# Designing a minibinder against a GGDEF domain-containing protein

The target is a GGDEF domain-containing protein from Ruminococcus, possibly shown here as a single domain.

Target sequence: MTISDKYDVQTGYLKKEAFEEFADMAEREDKFKSVPIGVLFTDINDLKKYHDYYGHAMSDLQIRKVALVIEEATKCRGEYYRFGGDEFVVVFRGFNKETFDRYMKCIADVRESLESISFAAGECYTESAKDIRVALKTAYENMRSDKERYHARHP

Starting binder, 85 residues: DEERRRRFKEELLDTLELLARVGRSDDDADVQDFFRSKAPILKQIQEVASRGPSDEEAEEIAEALEEILDELRRLLRERRRRRRR

This is the structural model for those sequences.
Amino acid sequence: MTISDKYDVQTGYLKKEAFEEFADMAEREDKFKSVPIGVLFTDINDLKKYHDYYGHAMSDLQIRKVALVIEEATKCRGEYYRFGGDEFVVVFRGFNKETFDRYMKCIADVRESLESISFAAGECYTESAKDIRVALKTAYENMRSDKERYHARHP
Amino acid sequence: DEERRRRFKEELLDTLELLARVGRSDDDADVQDFFRSKAPILKQIQEVASRGPSDEEAEEIAEALEEILDELRRLLRERRRRRRR
């Protein structure tokens, strides 16, 4: 019961509530002051259009594909959260910036190489986990800019 | 309606290509064993998808691919636990 309450059934990702619990703890407890945090925020492009036009089987498949790609490209080294129907967040705890940047390059490479997936992405790295919500907001804003560029090219 | 069937077929074939890329790029023994064990069903799926499946066949294929992706994801998470040591 409690384990199923923490996880999204479709992807096996953690639910947003688990992120909020970690973020609250990280902001409260001094041990997180010097723990670096990398955040990746993603949003699947056109998922609602897929569902509305092609049915739930195609949208469900797309969700699973993107979740797999994100996990594979980052070698399962993150904490993976599903914030909404088309929003995924990955948190990298205790990684140096070089390692985080390497994983972000892997994400960029897979986005460019696979025609069947399309998602917006934005990232932010900070030296203290106490700043995780600021990092999340920055990653979200960067993802939104990426999404707007996508829509400008796909009217 | 023809466009819907065409997109469904493309999505199924693209999912097969994604799985093939993972199998080619990940040299972990458990991952390779997984793809070896799935090779017959993946070949069957590709043959049906390539010839233009009926709506019922396409949904069955999508469900089978979902199960395969779920199994692969669980395998990759289990590999992560072993490597954290």

The structures and the effects below are all computed: each effect comes from comparing how a structure prediction model scores the interfaces, and none has been measured.

## Binder helix 1: positions 15 and 7

Round 1 swaps threonine 15 to tyrosine. The tyrosine variant of the binder is predicted to lose affinity, by a wide margin, so the incumbent stays. Thr15 sits on binder helix 1, touching the target's Leu61 and Lys65 and hydrogen-bonding to Lys65. Tyr15 has no reliably placed contacts. Tyrosine is much larger, and may simply be too big for the space.

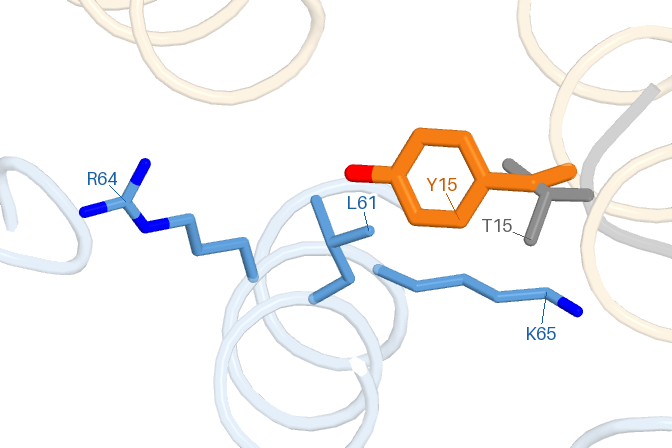
Threonine 15 to tyrosine, with the old side chain in gray, the new one in orange and the target's Leu61, Arg64 and Lys65 in blue. Each close-up shows one of several predicted models, with close polar atoms joined by dashes; the discussion ignores those that don't recur across predictions.

Round 2 swaps arginine 7 to leucine. Flag on this swap: a predicted no-op for affinity, and the incumbent stays. Arg7 hydrogen-bonds to the target's Tyr50 and lies against Tyr54. Leu7 gives up the hydrogen bond but rests on both Tyr53 and Tyr54. Greasy contact with the two aromatic rings probably makes up for the lost polar one.

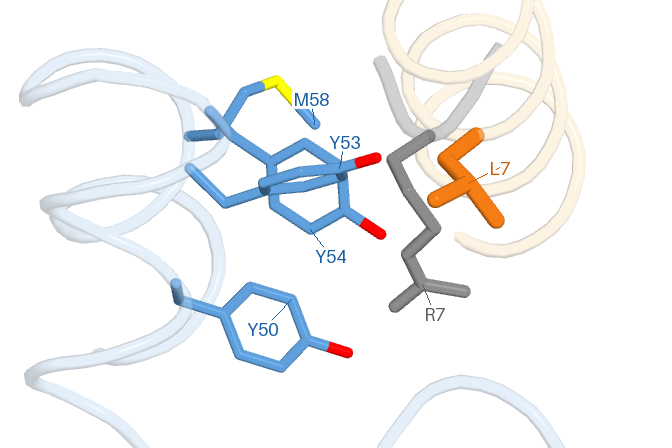
Arginine 7 to leucine, near the target's Tyr50, Tyr53, Tyr54 and Met58.

## Binder helix 2: positions 30 and 38

Round 3 swaps aspartate 30 to asparagine and lysine 38 to glutamine. Carrying both, the binder is expected to bind like the incumbent, which stays. Neither position has a steady contact with the target, before or after. A few contacts appear elsewhere, such as binder Phe8 against target Tyr54, without a visible benefit. Changes this far from the target probably have little to act on.

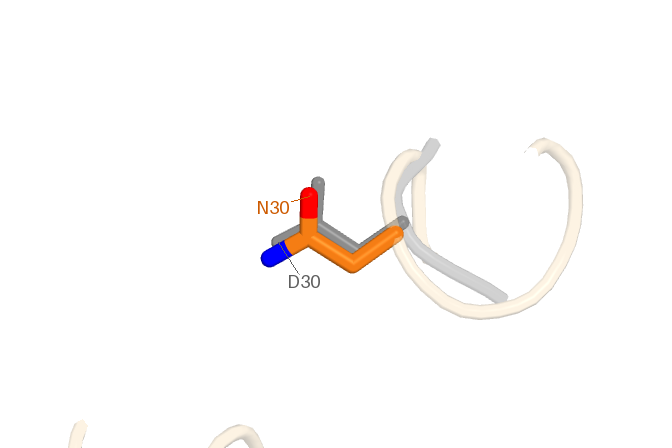
Aspartate 30 to asparagine, with the old binder laid onto the new pose and no target residue close enough to draw.

## Binder helices 1 and 3 along the target's helices

Round 4 makes four swaps: arginine 4 to valine, glutamate 66 to alanine, leucine 69 to tryptophan and aspartate 70 to serine. The model says the set weakens the interface with the target, so the incumbent stays. Arg4 lies on the target's Tyr54, Glu66 and Asp70 both form salt bridges with Arg64, and Leu69 makes only marginal contact. None of the four replacements has a reliably placed contact. Losing Asp70's charge opposite Arg64 is a plausible cost, but the four swaps can't be separated.

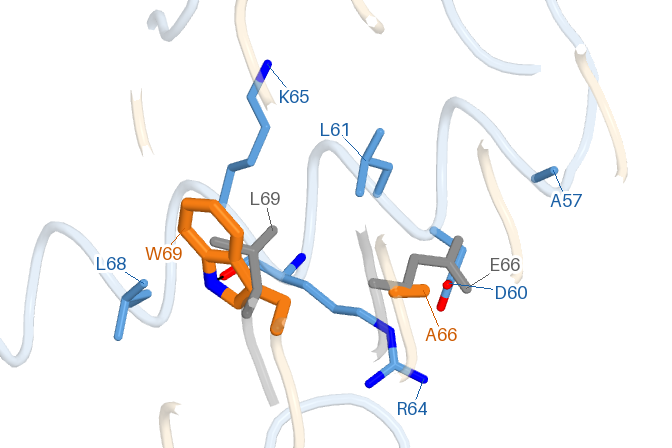
Glutamate 66 to alanine and leucine 69 to tryptophan, near the target's Ala57, Asp60, Leu61, Arg64, Lys65 and Leu68.

Round 5 swaps arginine 7 to alanine and arginine 80 to glutamate. Mutant: this pair; predicted classification: affinity-enhancing, by a large step. It becomes the incumbent. Ala7 keeps the contact with the target's Tyr54 but not the hydrogen bond to Tyr50. At the far end of helix 3, Arg80 hydrogen-bonds to the backbone of Cys76 and pairs with Glu79. Glu80 instead packs against Cys76 and Arg77 and forms a salt bridge with Arg77. A negative charge plausibly suits this stretch, which includes Lys75 and Arg77, though the pair shares the credit.

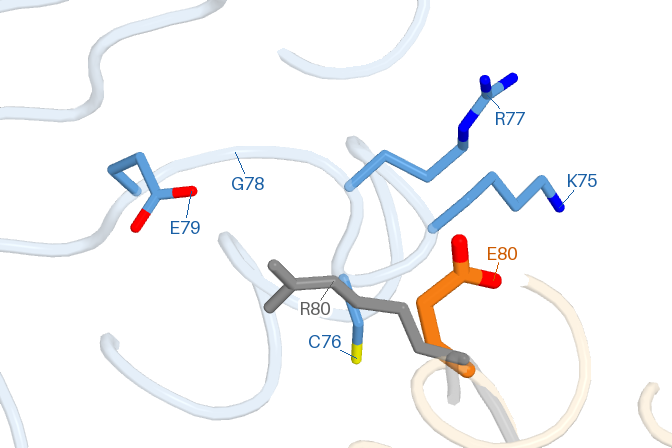
Arginine 80 to glutamate, near the target's Lys75, Cys76, Arg77, Gly78 and Glu79.

Round 6 swaps arginine 4 to isoleucine and glutamate 11 to tryptophan. This double variant of the binder is predicted to lose affinity, and heavily; the incumbent stays. Ile4 still rests on the target's Tyr54. Glu11 touches Met58 and Gln62 and forms a salt bridge with Lys65. Trp11 covers more, reaching Leu61 as well and hydrogen-bonding to Gln62, but it has no charge to offer Lys65. That loss may matter, as may Glu80 letting go of Arg77 in the new pose.

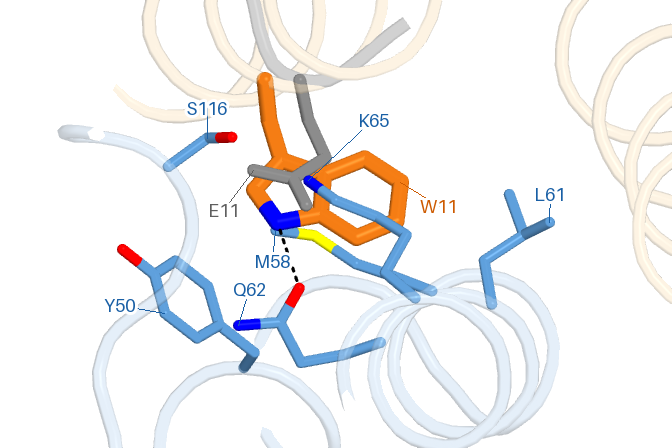
Glutamate 11 to tryptophan, near the target's Tyr50, Met58, Leu61, Gln62, Lys65 and Ser116.

## Binder helix 3: positions 70 and 80

Round 7 swaps aspartate 70 to glutamate. Flag on this swap: a large predicted affinity loss, and the incumbent stays. Both side chains pack on the target's Arg64 and form a salt bridge with it. The one listed change is binder Arg73 coming close to Arg64, positive beside positive. Glutamate is longer by one carbon, which may disturb a close fit, but the contacts don't really account for so large a drop.

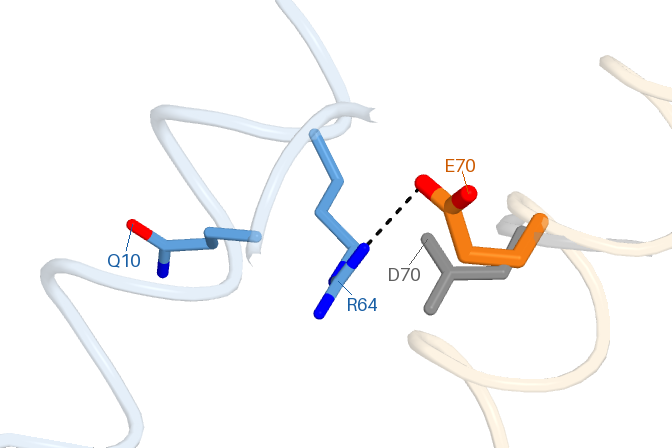
Aspartate 70 to glutamate, near the target's Gln10 and Arg64.

Round 8 swaps glutamate 80 to glutamine. Carrying it, the binder is predicted to bind like the incumbent, which stays. Gln80 keeps its place against the target's Cys76 but loses both the packing and the salt bridge with Arg77. That bridge is probably worth little on its own.

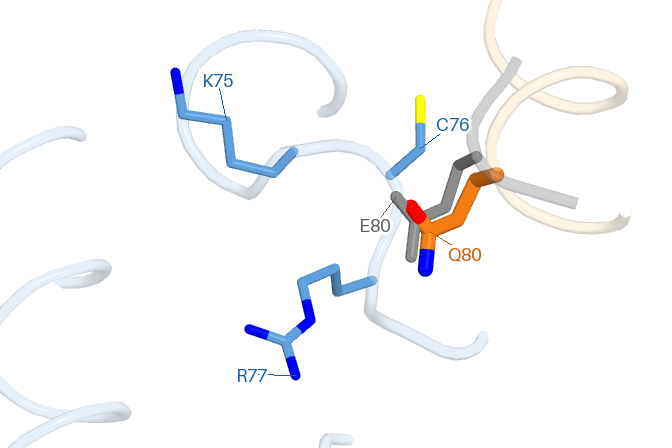
Glutamate 80 to glutamine, near the target's Lys75, Cys76 and Arg77.

## Across both helices: positions 21, 65, 66, 80 and 15

Round 9 swaps arginine 21 to isoleucine, leucine 65 to tyrosine, glutamate 66 to arginine and glutamate 80 to arginine. The model says the set greatly weakens the interface with the target; the incumbent stays. Ile21 still touches the target's Leu114, and Tyr65 still touches Leu61. Arg66 gains a salt bridge with Asp60 but now crowds Arg64, while Arg80 gives up the pairing with Arg77 for a hydrogen bond to the backbone of Cys76. Like charges at Arg64 could explain part of the loss, though no single swap can be blamed.

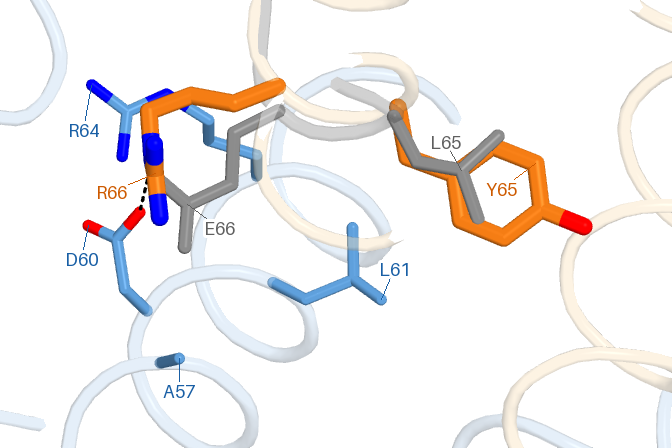
Glutamate 66 to arginine and leucine 65 to tyrosine, near the target's Ala57, Asp60, Leu61 and Arg64.

Round 10 swaps threonine 15 to valine. Mutant: this swap; predicted classification: affinity-reducing, strongly so. The incumbent stays. Valine is nearly the same size as threonine and keeps the same contacts, with the target's Leu61 and Lys65, so the listed contacts don't explain the drop. What valine lacks is the hydroxyl, and a polar group may be worth having beside Lys65.

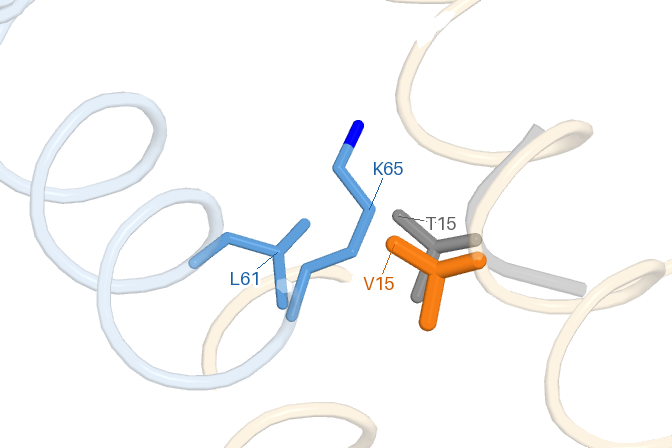
Threonine 15 to valine, near the target's Leu61 and Lys65.

## Positions 7, 76 and 66

Round 11 swaps alanine 7 to serine and leucine 76 to arginine. This variant of the binder is predicted to lose a great deal of affinity, and the incumbent stays. Ser7 adds a hydrogen bond to the target's Tyr54, and Arg76 forms a salt bridge with Glu72. Meanwhile binder Leu72 loses its contact with Leu68, and Arg21 its contact with Leu114. A charged side chain near Leu68 may be a poor trade for a greasy one, but the pair isn't separated.

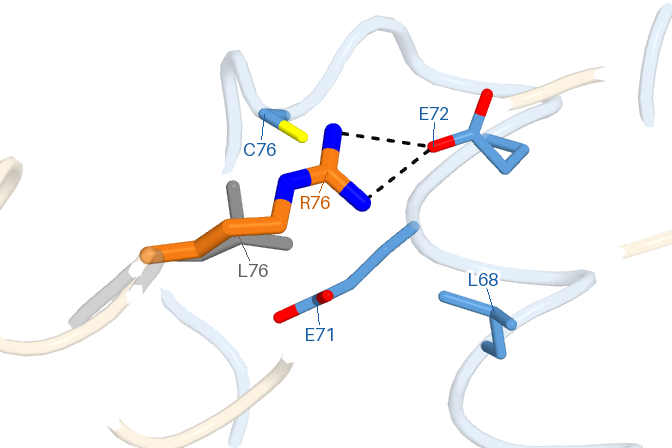
Leucine 76 to arginine, with the old binder laid onto the new pose, near the target's Leu68, Glu71, Glu72 and Cys76.

Round 12 swaps glutamate 66 to isoleucine. Flag on this swap: a predicted affinity gain, and it becomes the incumbent. Glu66 packs on the target's Asp60, Leu61 and Arg64, with its negative charge uncomfortably close to Asp60. Ile66 packs on the same three residues without that charge. Relief from the repulsion, plus a greasier surface for Leu61, is the likely reason.

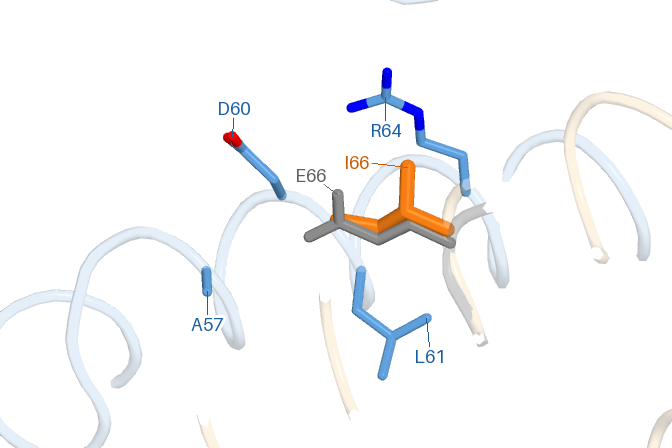
Glutamate 66 to isoleucine, near the target's Ala57, Asp60, Leu61 and Arg64.

## The end of helix 1 and the loop after it

Round 13 swaps arginine 6 to glutamate, arginine 21 to phenylalanine, aspartate 26 to valine and leucine 69 to valine. Carrying all four, the binder is predicted to bind better than the incumbent and takes its place. Position 6 has no steady contact either way. Arg21 only grazes the target's Ser113 and Leu114, whereas Phe21 packs on Val110 and Leu114. Val26 gains contact with Glu72, and Val69 adds Leu68 to the Arg64 contact Leu69 already has. Phenylalanine plausibly suits the greasy patch at Val110 and Leu114, but the credit belongs to the set.

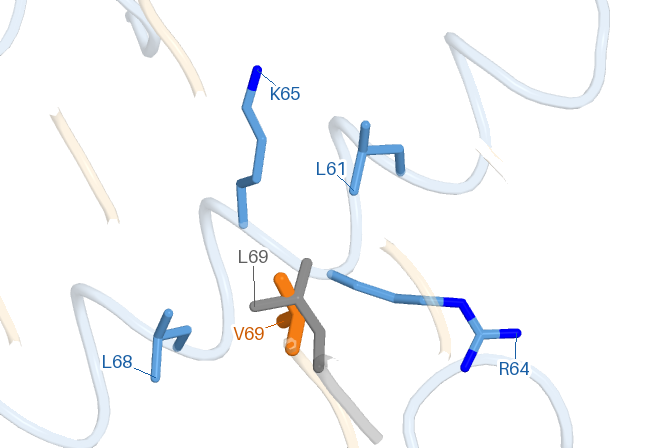
Leucine 69 to valine, near the target's Leu61, Arg64, Lys65 and Leu68.

Round 14 swaps arginine 4 to leucine and alanine 7 to valine. The model says the pair weakens the interface with the target, so the incumbent stays. Arg4 hydrogen-bonds to the backbone of the target's Tyr53; Leu4 packs on Tyr53 and Tyr54 instead. Val7 keeps Tyr54 but loses Tyr53. The missing hydrogen bond may be part of the cost, though the two swaps are not told apart.

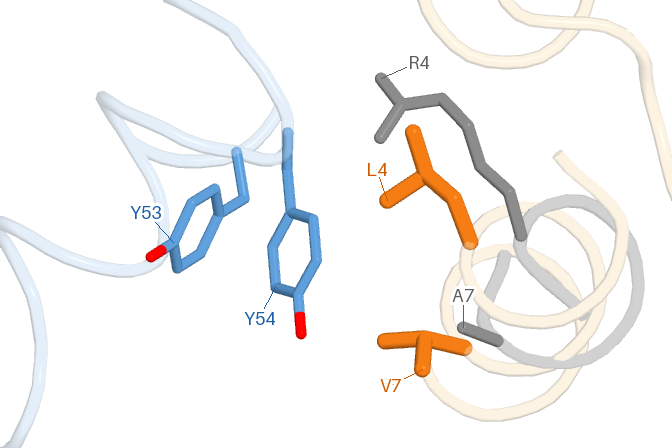
Alanine 7 to valine and arginine 4 to leucine, near the target's Tyr53 and Tyr54.

Round 15 swaps leucine 12 to asparagine, phenylalanine 21 to isoleucine, leucine 65 to arginine and arginine 83 to tyrosine. Mutant: these four; predicted classification: affinity-reducing, by a wide margin. The incumbent stays. Asn12 loses Leu12's contact with the target's Met58. Ile21 leaves Val110 but reaches Leu68, Val69, Leu114 and Ile117. Arg65 still touches Leu61, and Tyr83 has no steady contact. The loss at Met58 may contribute, but the four arrive together.

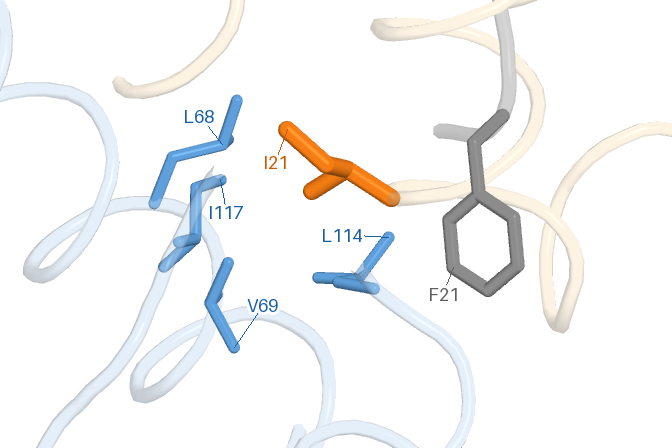
Phenylalanine 21 to isoleucine, with the old binder laid onto the new pose, near the target's Leu68, Val69, Leu114 and Ile117.

## Returning to both helices

Round 16 swaps glutamate 3 to arginine, alanine 7 to asparagine, leucine 12 to glutamate and arginine 77 to methionine. This variant of the binder is predicted to keep its affinity, and the incumbent stays. Position 3 stays marginal. Asn7 hydrogen-bonds to the target's Tyr53, Glu12 still packs on Met58, and Met77 settles on Glu71, Cys76 and Tyr80. Elsewhere, binder Leu18 loses Leu114 and Val26 loses Glu72, so gains and losses may cancel.

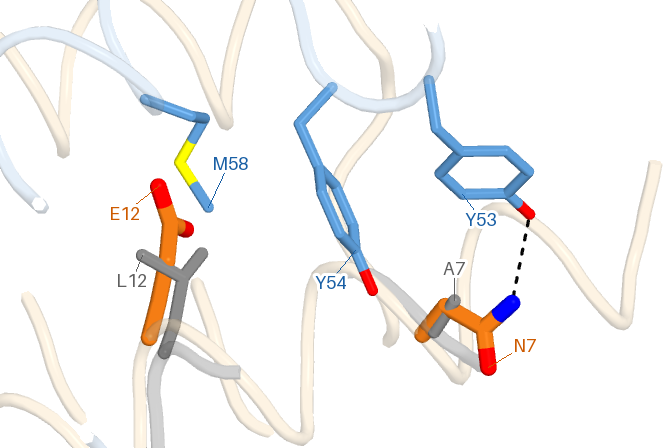
Alanine 7 to asparagine and leucine 12 to glutamate, near the target's Tyr53, Tyr54 and Met58.

Round 17 swaps glutamate 11 to glutamine, aspartate 14 to asparagine, leucine 18 to phenylalanine and leucine 65 to methionine. Flag on this set: a predicted affinity loss, and the incumbent stays. Gln11 and Met65 keep their predecessors' contacts. Asn14 barely reaches the target's Ser116, and Phe18 loses Ile117, while neighboring Phe21 loses Val110. The bulkier ring at 18 may be crowding this area, but that remains a guess among four swaps.

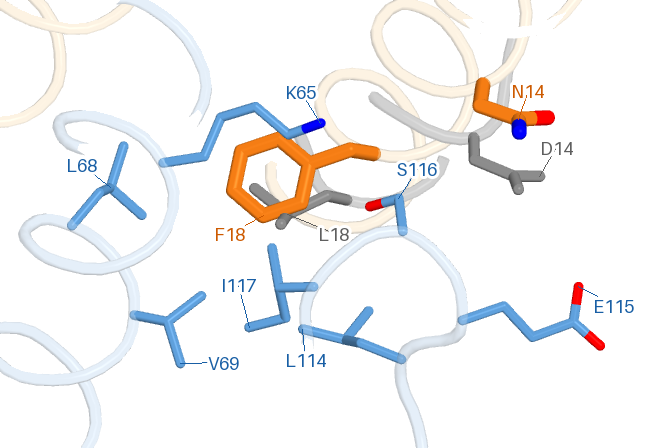
Leucine 18 to phenylalanine and aspartate 14 to asparagine, near the target's Lys65, Leu68, Val69, Leu114, Glu115, Ser116 and Ile117.

Round 18 swaps glutamate 59 to arginine and leucine 76 to phenylalanine. Carrying both, the binder is predicted to bind like the incumbent, which stays. Arg59 packs on the target's Ala57, which Glu59 only grazes, and Phe76 adds Leu68 to the existing contact with Glu72. The contacts don't show why this extra coverage brings no gain.

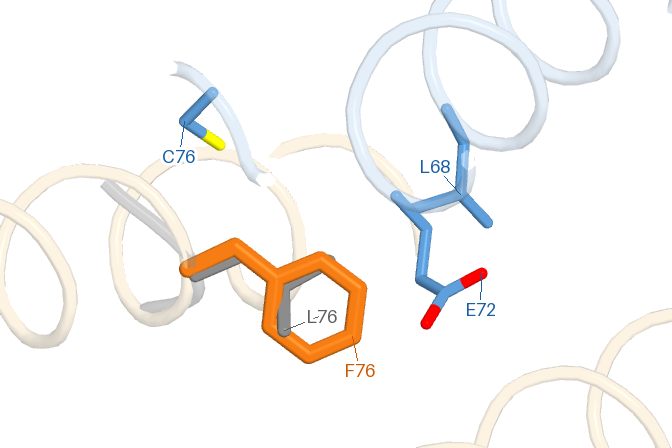
Leucine 76 to phenylalanine, near the target's Leu68, Glu72 and Cys76.

Round 19 swaps isoleucine 66 to tyrosine and arginine 73 to lysine. The model says the pair weakens the interface with the target; the incumbent stays. Tyr66 keeps all of Ile66's contacts and adds Ala57, including a hydrogen bond to its backbone. Lys73 keeps the hydrogen bond to the backbone of Thr11 and the salt bridge with Glu71. On paper this looks richer, so the contacts don't explain the loss, although binder Asp70 does lose its packing on Arg64.

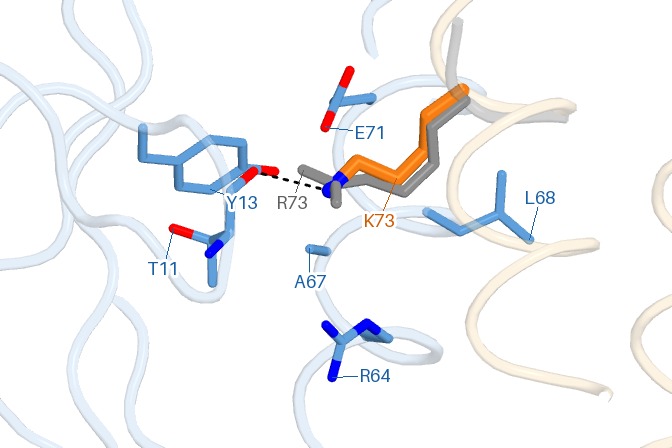
Arginine 73 to lysine, near the target's Thr11, Tyr13, Arg64, Ala67, Leu68 and Glu71.

The best design overall is the one from round 13, predicted to bind far better than the starting binder: DEERREAFKEELLDTLELLAFVGRSVDDADVQDFFRSKAPILKQIQEVASRGPSDEEAEEIAEALIEIVDELRRLLRERERRRRR

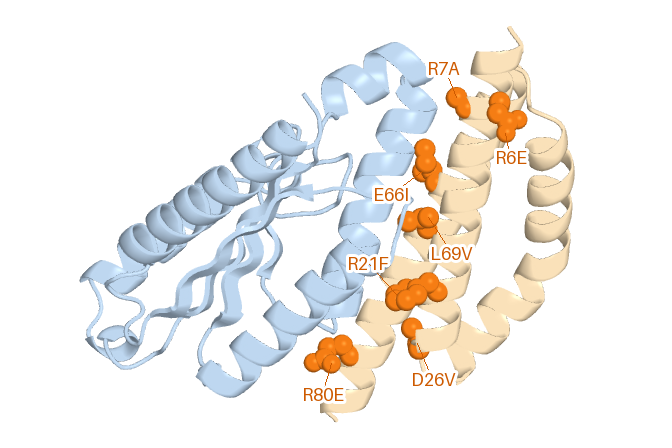
The whole final complex, with the target in pale blue, the binder in pale orange and the side chains that differ from the start as orange spheres.

## What this target wants from a binder

The predictions favor two binder helices, 1 and 3, lying along the target's helices, with side chains matched to their neighbors.

On helix 1, keep threonine at 15: both a larger aromatic and a similar-sized greasy residue are predicted to cost a lot. Position 7 is tolerant, facing the tyrosines with alanine, and leucine does no predicted harm in the starting design. Arginine at 4 and glutamate at 11 look worth keeping, though their replacements were only tried in company. Position 12 seems to need contact with Met58 more than a particular chemistry. Toward the helix's end, leucine at 18 and phenylalanine at 21 suit the greasy patch around Val110 and Leu114, again on shared evidence.

On helix 3, aspartate at 70 is the clearest requirement: even glutamate, with the same charge, is predicted to be much worse. Position 66 favors isoleucine over glutamate; arginine and tyrosine there appear only in losing sets. At 80, glutamate and glutamine are predicted to be equivalent, while arginine appears in the weaker designs. At 76, leucine or phenylalanine looks safer than arginine.

Avoid placing like charges together near Asp60 and Arg64, and don't count contacts as if each were a gain. Several swaps here add contacts and are still predicted to bind worse.